Nanobody substitutions against a Pseudomonas transcriptional regulator

The target is a transcriptional regulator from Pseudomonas, possibly just one domain of it. The site is a mostly helical surface that mixes hydrophobic side chains with polar and charged ones, and the binder is a 126-residue nanobody. All structures and binding effects here are computed, with nothing measured.

Target sequence: MSMAMTSQQQVEYLIGQVNALVGQIKLAKNSKGELGRIQAAEQLGHLRGYLTSLEHGGLILQQDGGRLHAALDRYAHFLKGHA

Starting nanobody: QVQLQESGGGLVQAGGSLRLSCAASGGTLSRYNVAWFRQAPGKAREFAAGINAGDGDTDYEDSVKGRFTISRDNAKNTMYLQMNSLKPEDTAVYYCAANSKLPFDLLGIPSAYKYWGKGTQVTVSS

Predicted complex (target, then binder):
């Protein structure tokens, strides 16, 4: 379908959203606002699901997927400790 | 869209040195996270070295630390990999890769890179 993303576009979307998440976490840390923290945590969960879907579809190598999960886990720890 | 071309590969004896070049066109290389990856026959592509777009911090795979040095010449829009004390296990096709700004954590992940060169063969004989 003309609106469907290609394999490459899906991976690019994930990477772009991870970069944006890092920015969201920094903003939540600086503002100390509960809403910003909640929004970053929700986006983090969304991106874990998106990554898992790409892994199941074979669009990301298992080794790379593991490294991306580890990065998201580090961001989760940082977000939890940002206060 | 940035295009990348590697050069400088070849045959070298163990203990020798090579310098790989990655010339960029169609974009300014200093705006990109750039990295060298290598792939030995029958193995997965692995990170060797990278430079972060923002502050220019570098990172290296443990097996090449102290032997390889990544650098960038902005005037020539070219990235380099200086490889010293080469070992037979360094034999691989070396690829340069680039993407727009990435978190430093992702520097070593091949799937994070959009633009790739065609590769240059490095062969280290005993």
């Amino acid at each position: 379908m003309s609106m469907a993303m290609t394999s490459q576009q899906q991976v690019e979307y994930l990477i772009g959203q991870v970069n944006a998440l890092v920015g969201q976490i920094k903003l939540a840390k600086n503002s100390k606002g509960e809403l910003g923290r909640i929004q970053a945590a929700e986006q983090l969960g969304h991106l874990r699901g998106y990554l898992t879907s790409l892994e199941h579809g074979g669009l990301i190598l298992q080794q790379d997927g593991g490294r991306l999960h580890a990065a998201l886990d580090r961001y989760a720890h940082f977000l939890k400790g940002h206060a | 869209q940035v295009q990348l071309q590697e050069s400088g590969g070849g045959l070298v004896q163990a203990g020798g040195s090579l310098r790989l070049s990655c010339a960029a066109s169609g974009g300014t290389l200093s705006r990109y996270n750039v990295a060298w990856f290598r792939q030995a026959p029958g193995k997965a592509r692995e990170f060797a070295a990278g430079i972060n777009a923002g502050d220019g911090d570098t990172d290296y795979e443990d097996s090449v630390k102290g032997r390889f040095t990544i650098s960038r010449d902005n005037a020539k829009n070219t990235m380099y990999l200086q490889m010293n004390s080469l070992k037979p296990e360094d034999t691989a096709v070396y690829y340069c890769a680039a993407n727009s700004k990435l978190p430093f954590d992702l520097l070593g992940i091949p799937s994070a890179y959009k633009y790739w060169g065609k590769g240059t063969q490095v062969t280290v004989s005993s």

Numbering is sequential along each chain, with no antibody scheme applied. Every substitution is in the nanobody's CDR3 loop, which initially touches the target's Ile15, Val18, Asn19 and Val22 on one side and Asp64, Arg67, Leu68, Arg74 and Tyr75 on the other. Each step is compared with the parent sequence, meaning the best design so far.

Step 1. L106Y/A112I likely disfavors complex formation by a wide margin. In the parent, Leu106 rests against the target's Ile15, Val18 and Leu68, and Ala112 also touches Ile15. Both replacements are bulkier and may crowd this hydrophobic patch, but the variant has no reliable pose and the two effects cannot be separated.

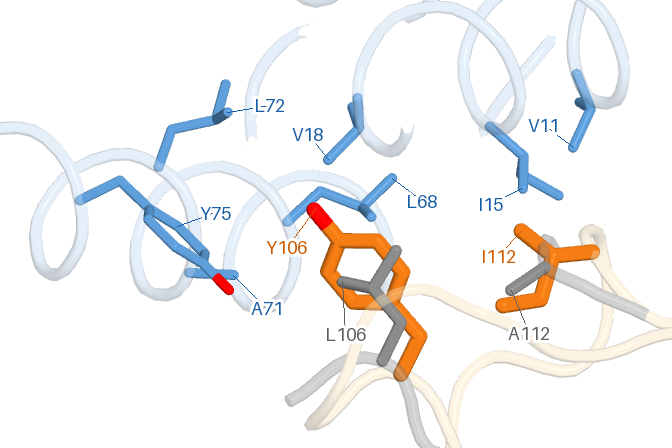
L106Y/A112I near the target's Ile15, Val18 and Leu68, with old side chains in gray, new ones in orange and target residues in blue. These views use one predicted model apiece and draw its polar contacts as dashes; a bond that most other predictions lack is treated as absent in the text.

Step 2. The N99R/P103R variant is predicted to be a weaker binder than the parent sequence. Asn99 has no stable target contact, while Pro103 lies against the target's Asn19 and Val22. A long, charged arginine seems a poor replacement there, though the model cannot place this variant confidently and either substitution could be responsible.

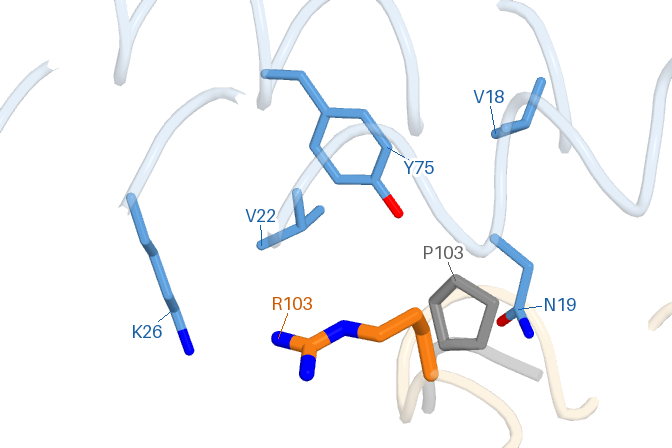
P103R with the target's Asn19, Val22 and Lys26.

Step 3. For P103G, the computed verdict is destabilizing for binding. Glycine removes the ring that meets the target's Asn19 and Val22, and it loosens the backbone. Either could matter, but again there is no dependable pose to inspect.

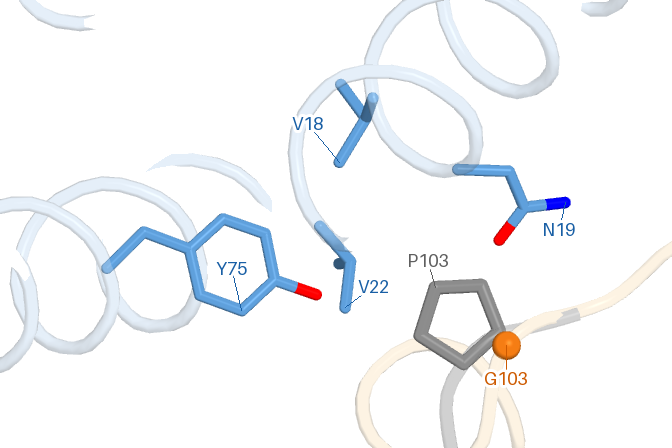
P103G beside the target's Val18, Asn19, Val22 and Tyr75.

Step 4. G108L/I109R likely works strongly against complex formation. In the parent, the Gly108 backbone hydrogen-bonds to the target's Arg67, and Ile109 nestles against Asp64, Arg67 and Leu68. The pair adds bulk and swaps a hydrophobic side chain for a positive one next to Arg67. That is a plausible cause, though the variant's binding mode is unresolved.

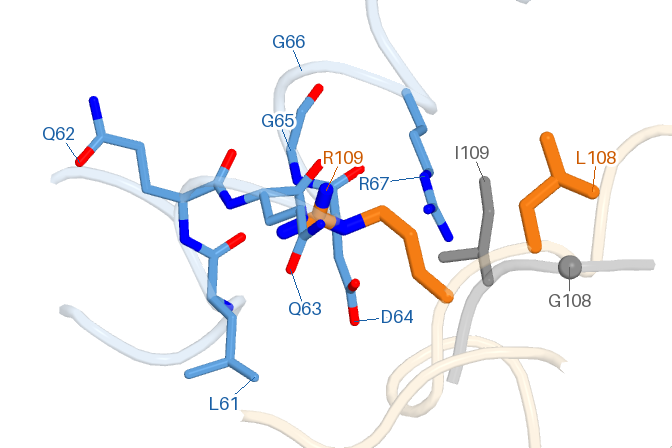
G108L/I109R laid onto the earlier design's pose, near the target's Gln63, Asp64 and Arg67.

Step 5. The P110V variant is modelled as a stronger binder and becomes the parent sequence. Pro110 only grazes the target's Asp64 and Arg67, whereas valine packs against Leu61 and makes a backbone hydrogen bond to Asp64. Proline lacks a backbone NH, so supplying one may be the benefit. The nanobody's framework also engages, with Arg45 bonding to the target's Gln63 and Phe47 meeting Arg67, although Leu106 loses touch with Ile15.

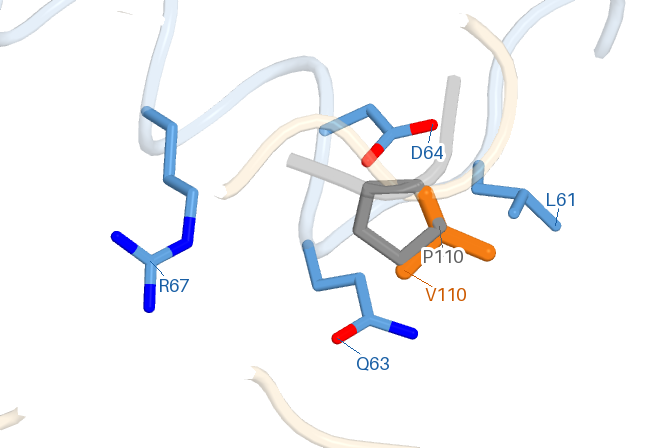
P110V with the target's Leu61, Gln63, Asp64 and Arg67.

Step 6. S111N comes out as destabilizing in the prediction. Ser111 has backbone hydrogen bonds to the target's Gln8 and Asp64, plus a side-chain bond to Asp64. Asparagine keeps only the backbone bond to Asp64 and presses against Val11, while the nanobody's Gly108 loses its bond to Arg67. The larger side chain may be nudging the loop out of place.

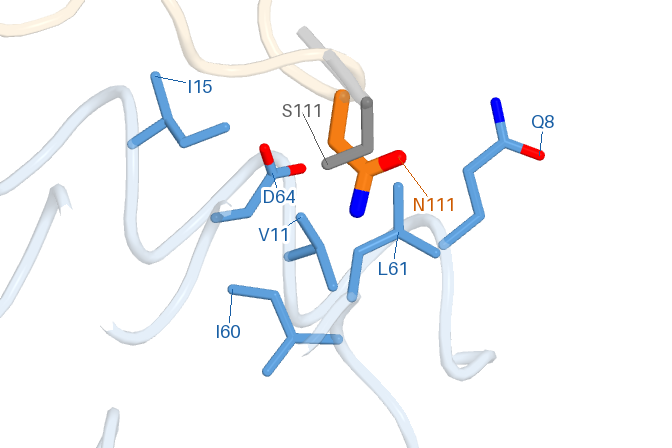
S111N near the target's Gln8, Val11 and Asp64.

Step 7. P103N/S111G likely favors complex formation, and both substitutions are carried forward. Pro103 by now packs against the target's Ile15 and Asn19. Asparagine instead makes a backbone hydrogen bond to Asn19, touches Val22 and hydrogen-bonds to Tyr75, which suits this partly polar patch. Gly111 keeps only serine's backbone bond to Asp64. The nanobody's Leu102 and Leu106 settle onto Asn19, with Leu106 leaving Val18 and Leu68. This step alone cannot divide the credit.

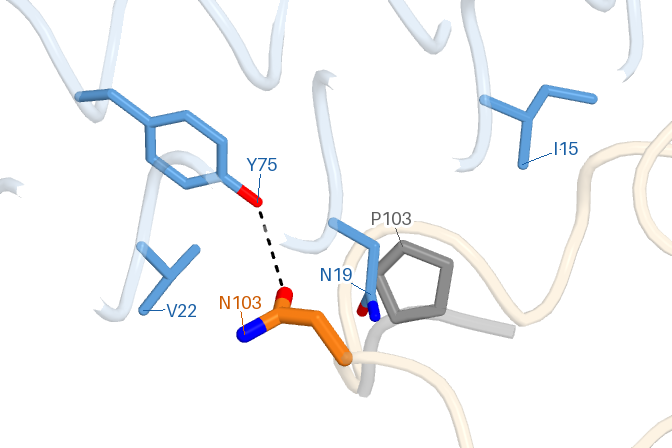
P103N with the target's Ile15, Asn19, Val22 and Tyr75.

Step 8. Set against the new parent sequence, A112I is predicted to bind far more weakly. Alanine and isoleucine both touch the target's Ile15, so the contacts do not explain the drop. There may simply be too little room for a branched side chain. This substitution could also account for much of step 1.

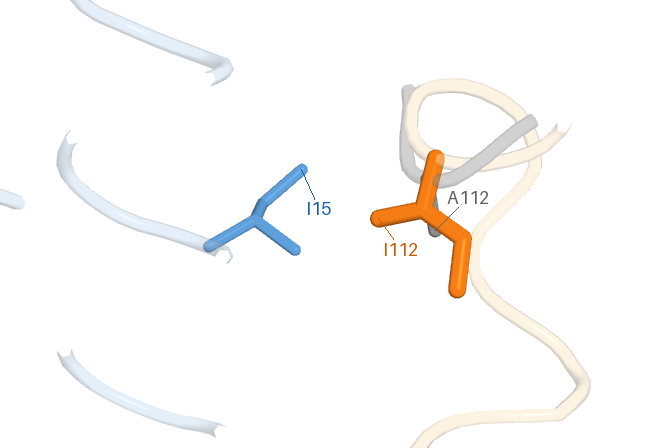
A112I beside the target's Ile15.

Step 9. N103L is computed to destabilize binding. Leucine keeps the backbone bond to the target's Asn19 and packs against Asn19 and Val22, but it cannot hydrogen-bond to Tyr75. The nanobody's Leu102 also comes away from Asn19. Since the two side chains are similar in size, asparagine's polar amide probably matters here.

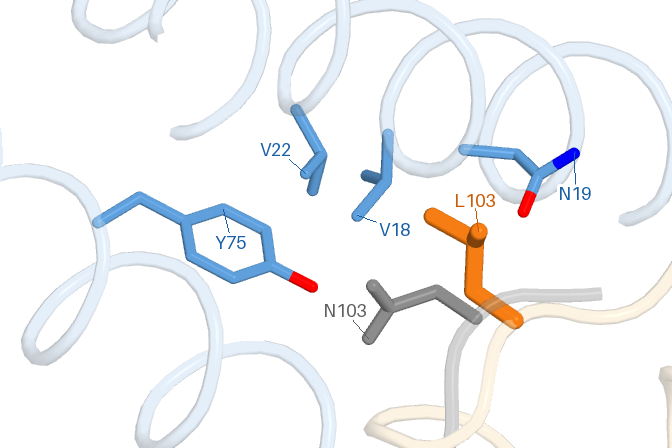
N103L with the target's Val18, Asn19, Val22 and Tyr75.

Step 10. L102Q/G108S likely carries a heavy penalty for complex formation. Gln102 only brushes the target's Asn19, where leucine packs against it. Ser108 touches Arg67 and hydrogen-bonds to it through its side chain, replacing glycine's backbone bond. These modest changes do not account for the size of the loss, and neither substitution is tested alone.

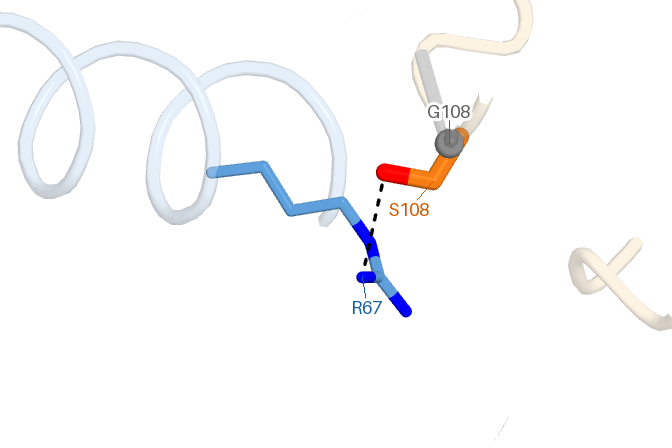
G108S next to the target's Arg67.

Step 11. The N103L/G108D variant is expected to be a weaker binder than the parent sequence. Asp108 trades glycine's backbone bond for a salt bridge with the target's Arg67. Leu103 hardly reaches Asn19 and loses Val22 and Tyr75, while the nanobody's Leu102 and Phe104 take up backbone bonds to Asn19. N103L is already unfavorable alone, so all we learn about the salt bridge is that it does not rescue the pair.

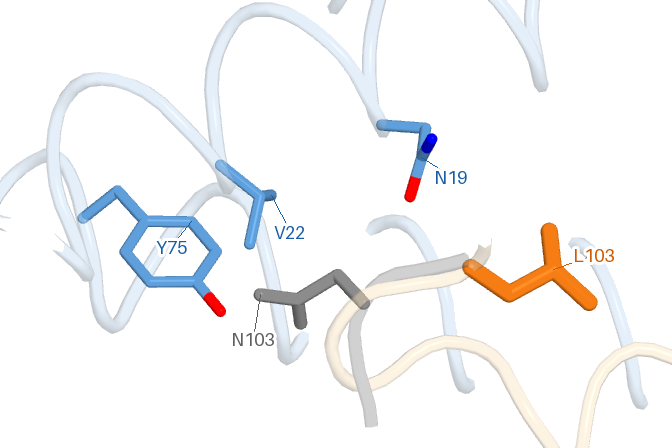
N103L near the target's Asn19, Val22 and Tyr75.

Step 12. For V110A, the predicted effect on binding is neutral, and valine stays. Alanine gives up the contact with the target's Leu61 but keeps the backbone bond to Asp64. The framework's bond to Gln63 shifts from Arg45 to Phe47. This suggests that the gain in step 5 owes more to the backbone than to valine's side chain.

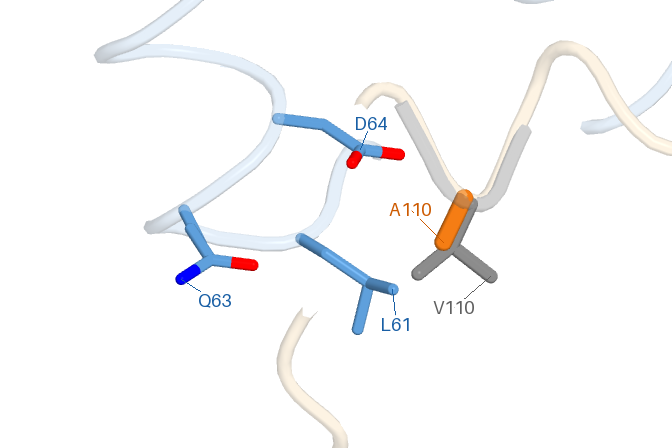
V110A with the target's Leu61, Gln63 and Asp64.

Step 13. I109M likely disfavors complex formation. Ile109 touches the target's Ile15, Asp64, Arg67 and Leu68, and methionine exchanges Arg67 for Ile60. Further along the loop, Leu102 and Leu106 leave Asn19 and Asn103 leaves Val22, while Lys101 gains a backbone bond to Asn19 and Leu106 reaches Ile15. Isoleucine's compact, branched shape may seat the loop better than a flexible chain does.

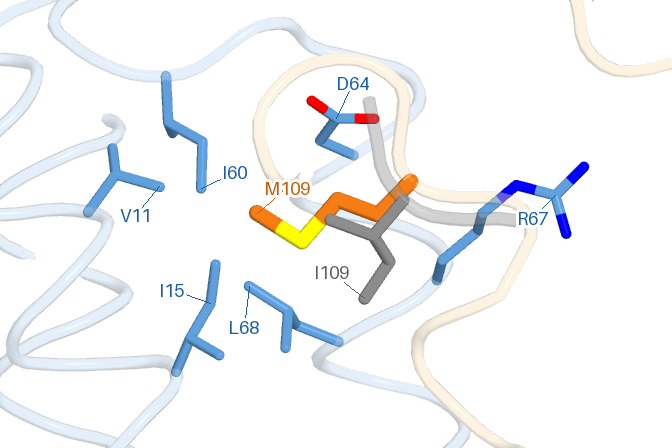
I109M among the target's Ile15, Ile60, Asp64, Arg67 and Leu68.

Step 14. The G111L variant is modelled as a much weaker binder. Leucine packs against the target's Val11, but glycine's backbone bond to Asp64 disappears, and the neighboring Val110 comes off Leu61. As in step 6, a larger residue reaches Val11 while a hydrogen bond to Asp64 is lost, which points to tight space at this position.

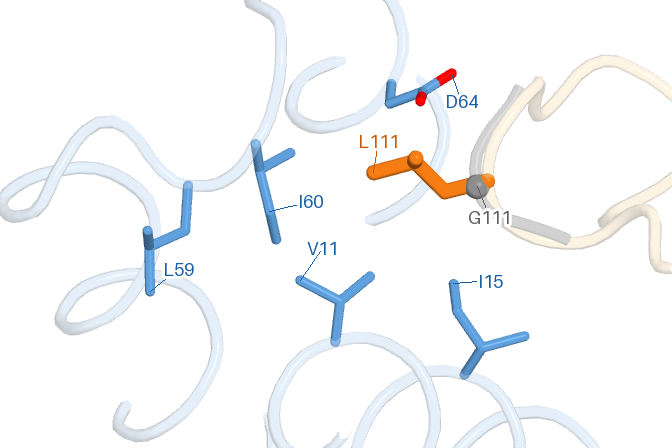
G111L near the target's Val11, Ile15 and Asp64.

Step 15. The computed verdict on G108A/A112I is strongly destabilizing. Ala108 touches the target's Arg67 without glycine's backbone bond, and Ile112 still meets Ile15. The nanobody's Asp105 loses both its salt bridge to Arg74 and its hold on Tyr75, despite new contacts at Asn103 and Phe104. A112I causes a large drop by itself, so the cost of Ala108 is unclear.

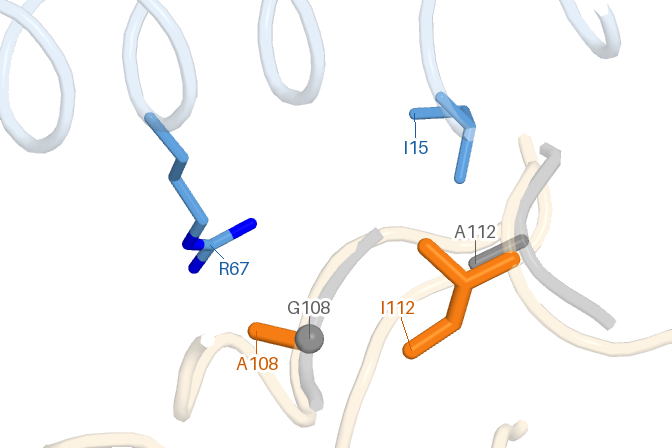
G108A/A112I with the target's Ile15 and Arg67.

Step 16. L102I/V110I likely leaves complex formation about unchanged, so the parent sequence stays. Ile110 keeps valine's contact with the target's Leu61 and its backbone bond to Asp64, and adds Gln63. Ile102 only skims Ile15 and Asn19, where leucine rests on Asn19. Unless the two effects cancel, both positions tolerate a conservative swap.

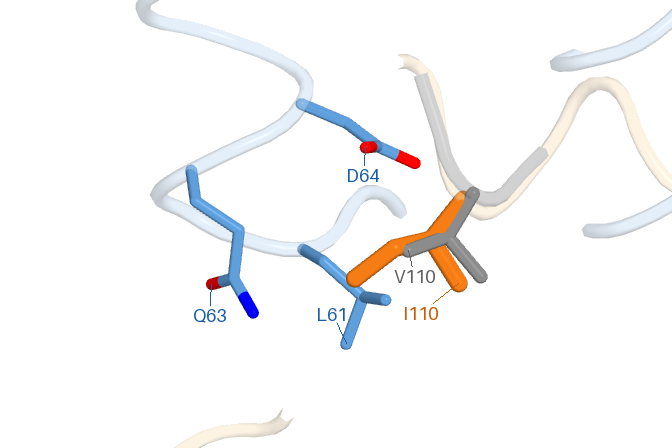
V110I beside the target's Leu61, Gln63 and Asp64.

Step 17. N103P/V110R is predicted to bind more weakly than the parent sequence. Arg110 preserves valine's contacts with the target's Leu61 and Asp64, though the framework's Arg45 loses Gln63. The restored Pro103 merely packs against Asn19, giving up both of asparagine's hydrogen bonds and the Val22 contact. That makes position 103 the likelier cause, but the pair does not isolate it.

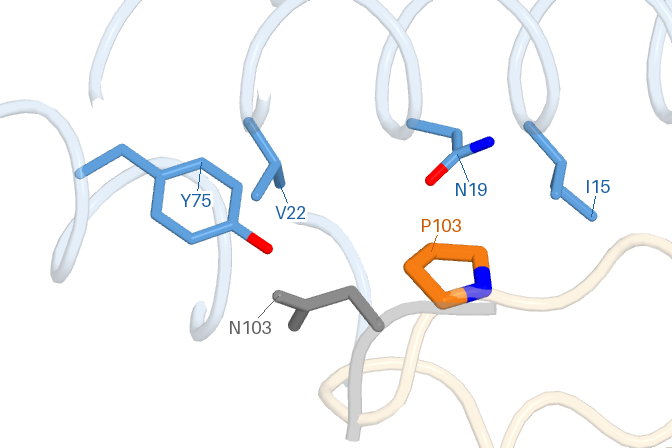
N103P with the target's Ile15, Asn19, Val22 and Tyr75.

Step 18. K101G is computed to stabilize binding and is kept. Lys101 has no lasting target contact, whereas glycine makes a backbone hydrogen bond to the target's Asn19. The nanobody's Asp105 adds a salt bridge to Lys26 and Leu106 regains Val18, while Leu102 leaves Asn19 and Ala112 leaves Ile15. Glycine's flexibility may let the loop settle better. The new bond alone is probably not the explanation, since Lys101 also forms it in steps 13 and 14.

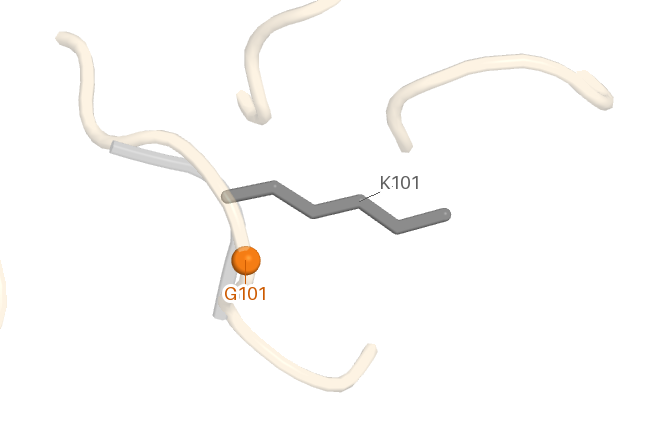
K101G, with no target residue close enough to be drawn.

The best design overall is K101G/P103N/P110V/S111G. It has a confidently modelled interface and is predicted to bind far better than the starting nanobody.

Final nanobody: QVQLQESGGGLVQAGGSLRLSCAASGGTLSRYNVAWFRQAPGKAREFAAGINAGDGDTDYEDSVKGRFTISRDNAKNTMYLQMNSLKPEDTAVYYCAANSGLNFDLLGIVGAYKYWGKGTQVTVSS

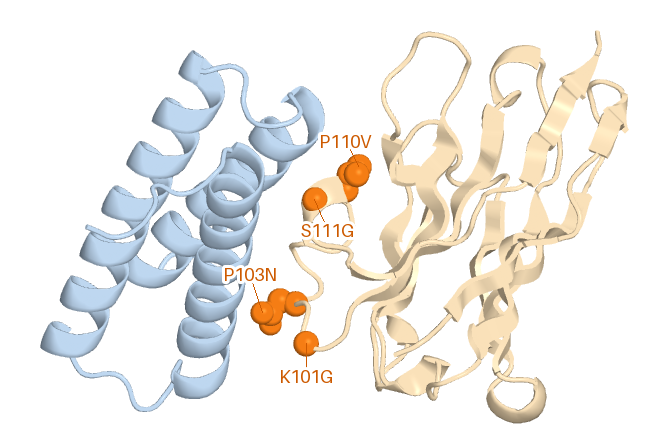
The whole final complex, with the target in pale blue, the nanobody in pale orange and the side chains that differ from the start as orange spheres.

So what does this target want? The predictions favor a CDR3 that lays its backbone close to the helices, with hydrogen bonds from Gly101 and Asn103 to the target's Asn19, from Gly108 to Arg67, and from Val110 and Gly111 to Asp64. Among the binder's side chains, they favor polar asparagine at 103 and branched, hydrophobic isoleucine at 109. Position 110 appears to need a backbone NH more than any particular side chain.

Other contacts are worth preserving, though none is tested alone. The binder's Asp105 pairs with the target's Lys26 and Arg74 and bonds to Tyr75, Leu106 covers Val18 and Asn19, and the framework's Phe47 and Glu61 meet Arg67.

The predictions argue against bulk at binder positions 111 and 112, proline at 110, leucine at 103 and methionine at 109. Glycine is the safest choice at 108, although it is only ever replaced alongside another substitution. Above all, avoid adding a side-chain contact at the expense of the loop's existing hydrogen bonds.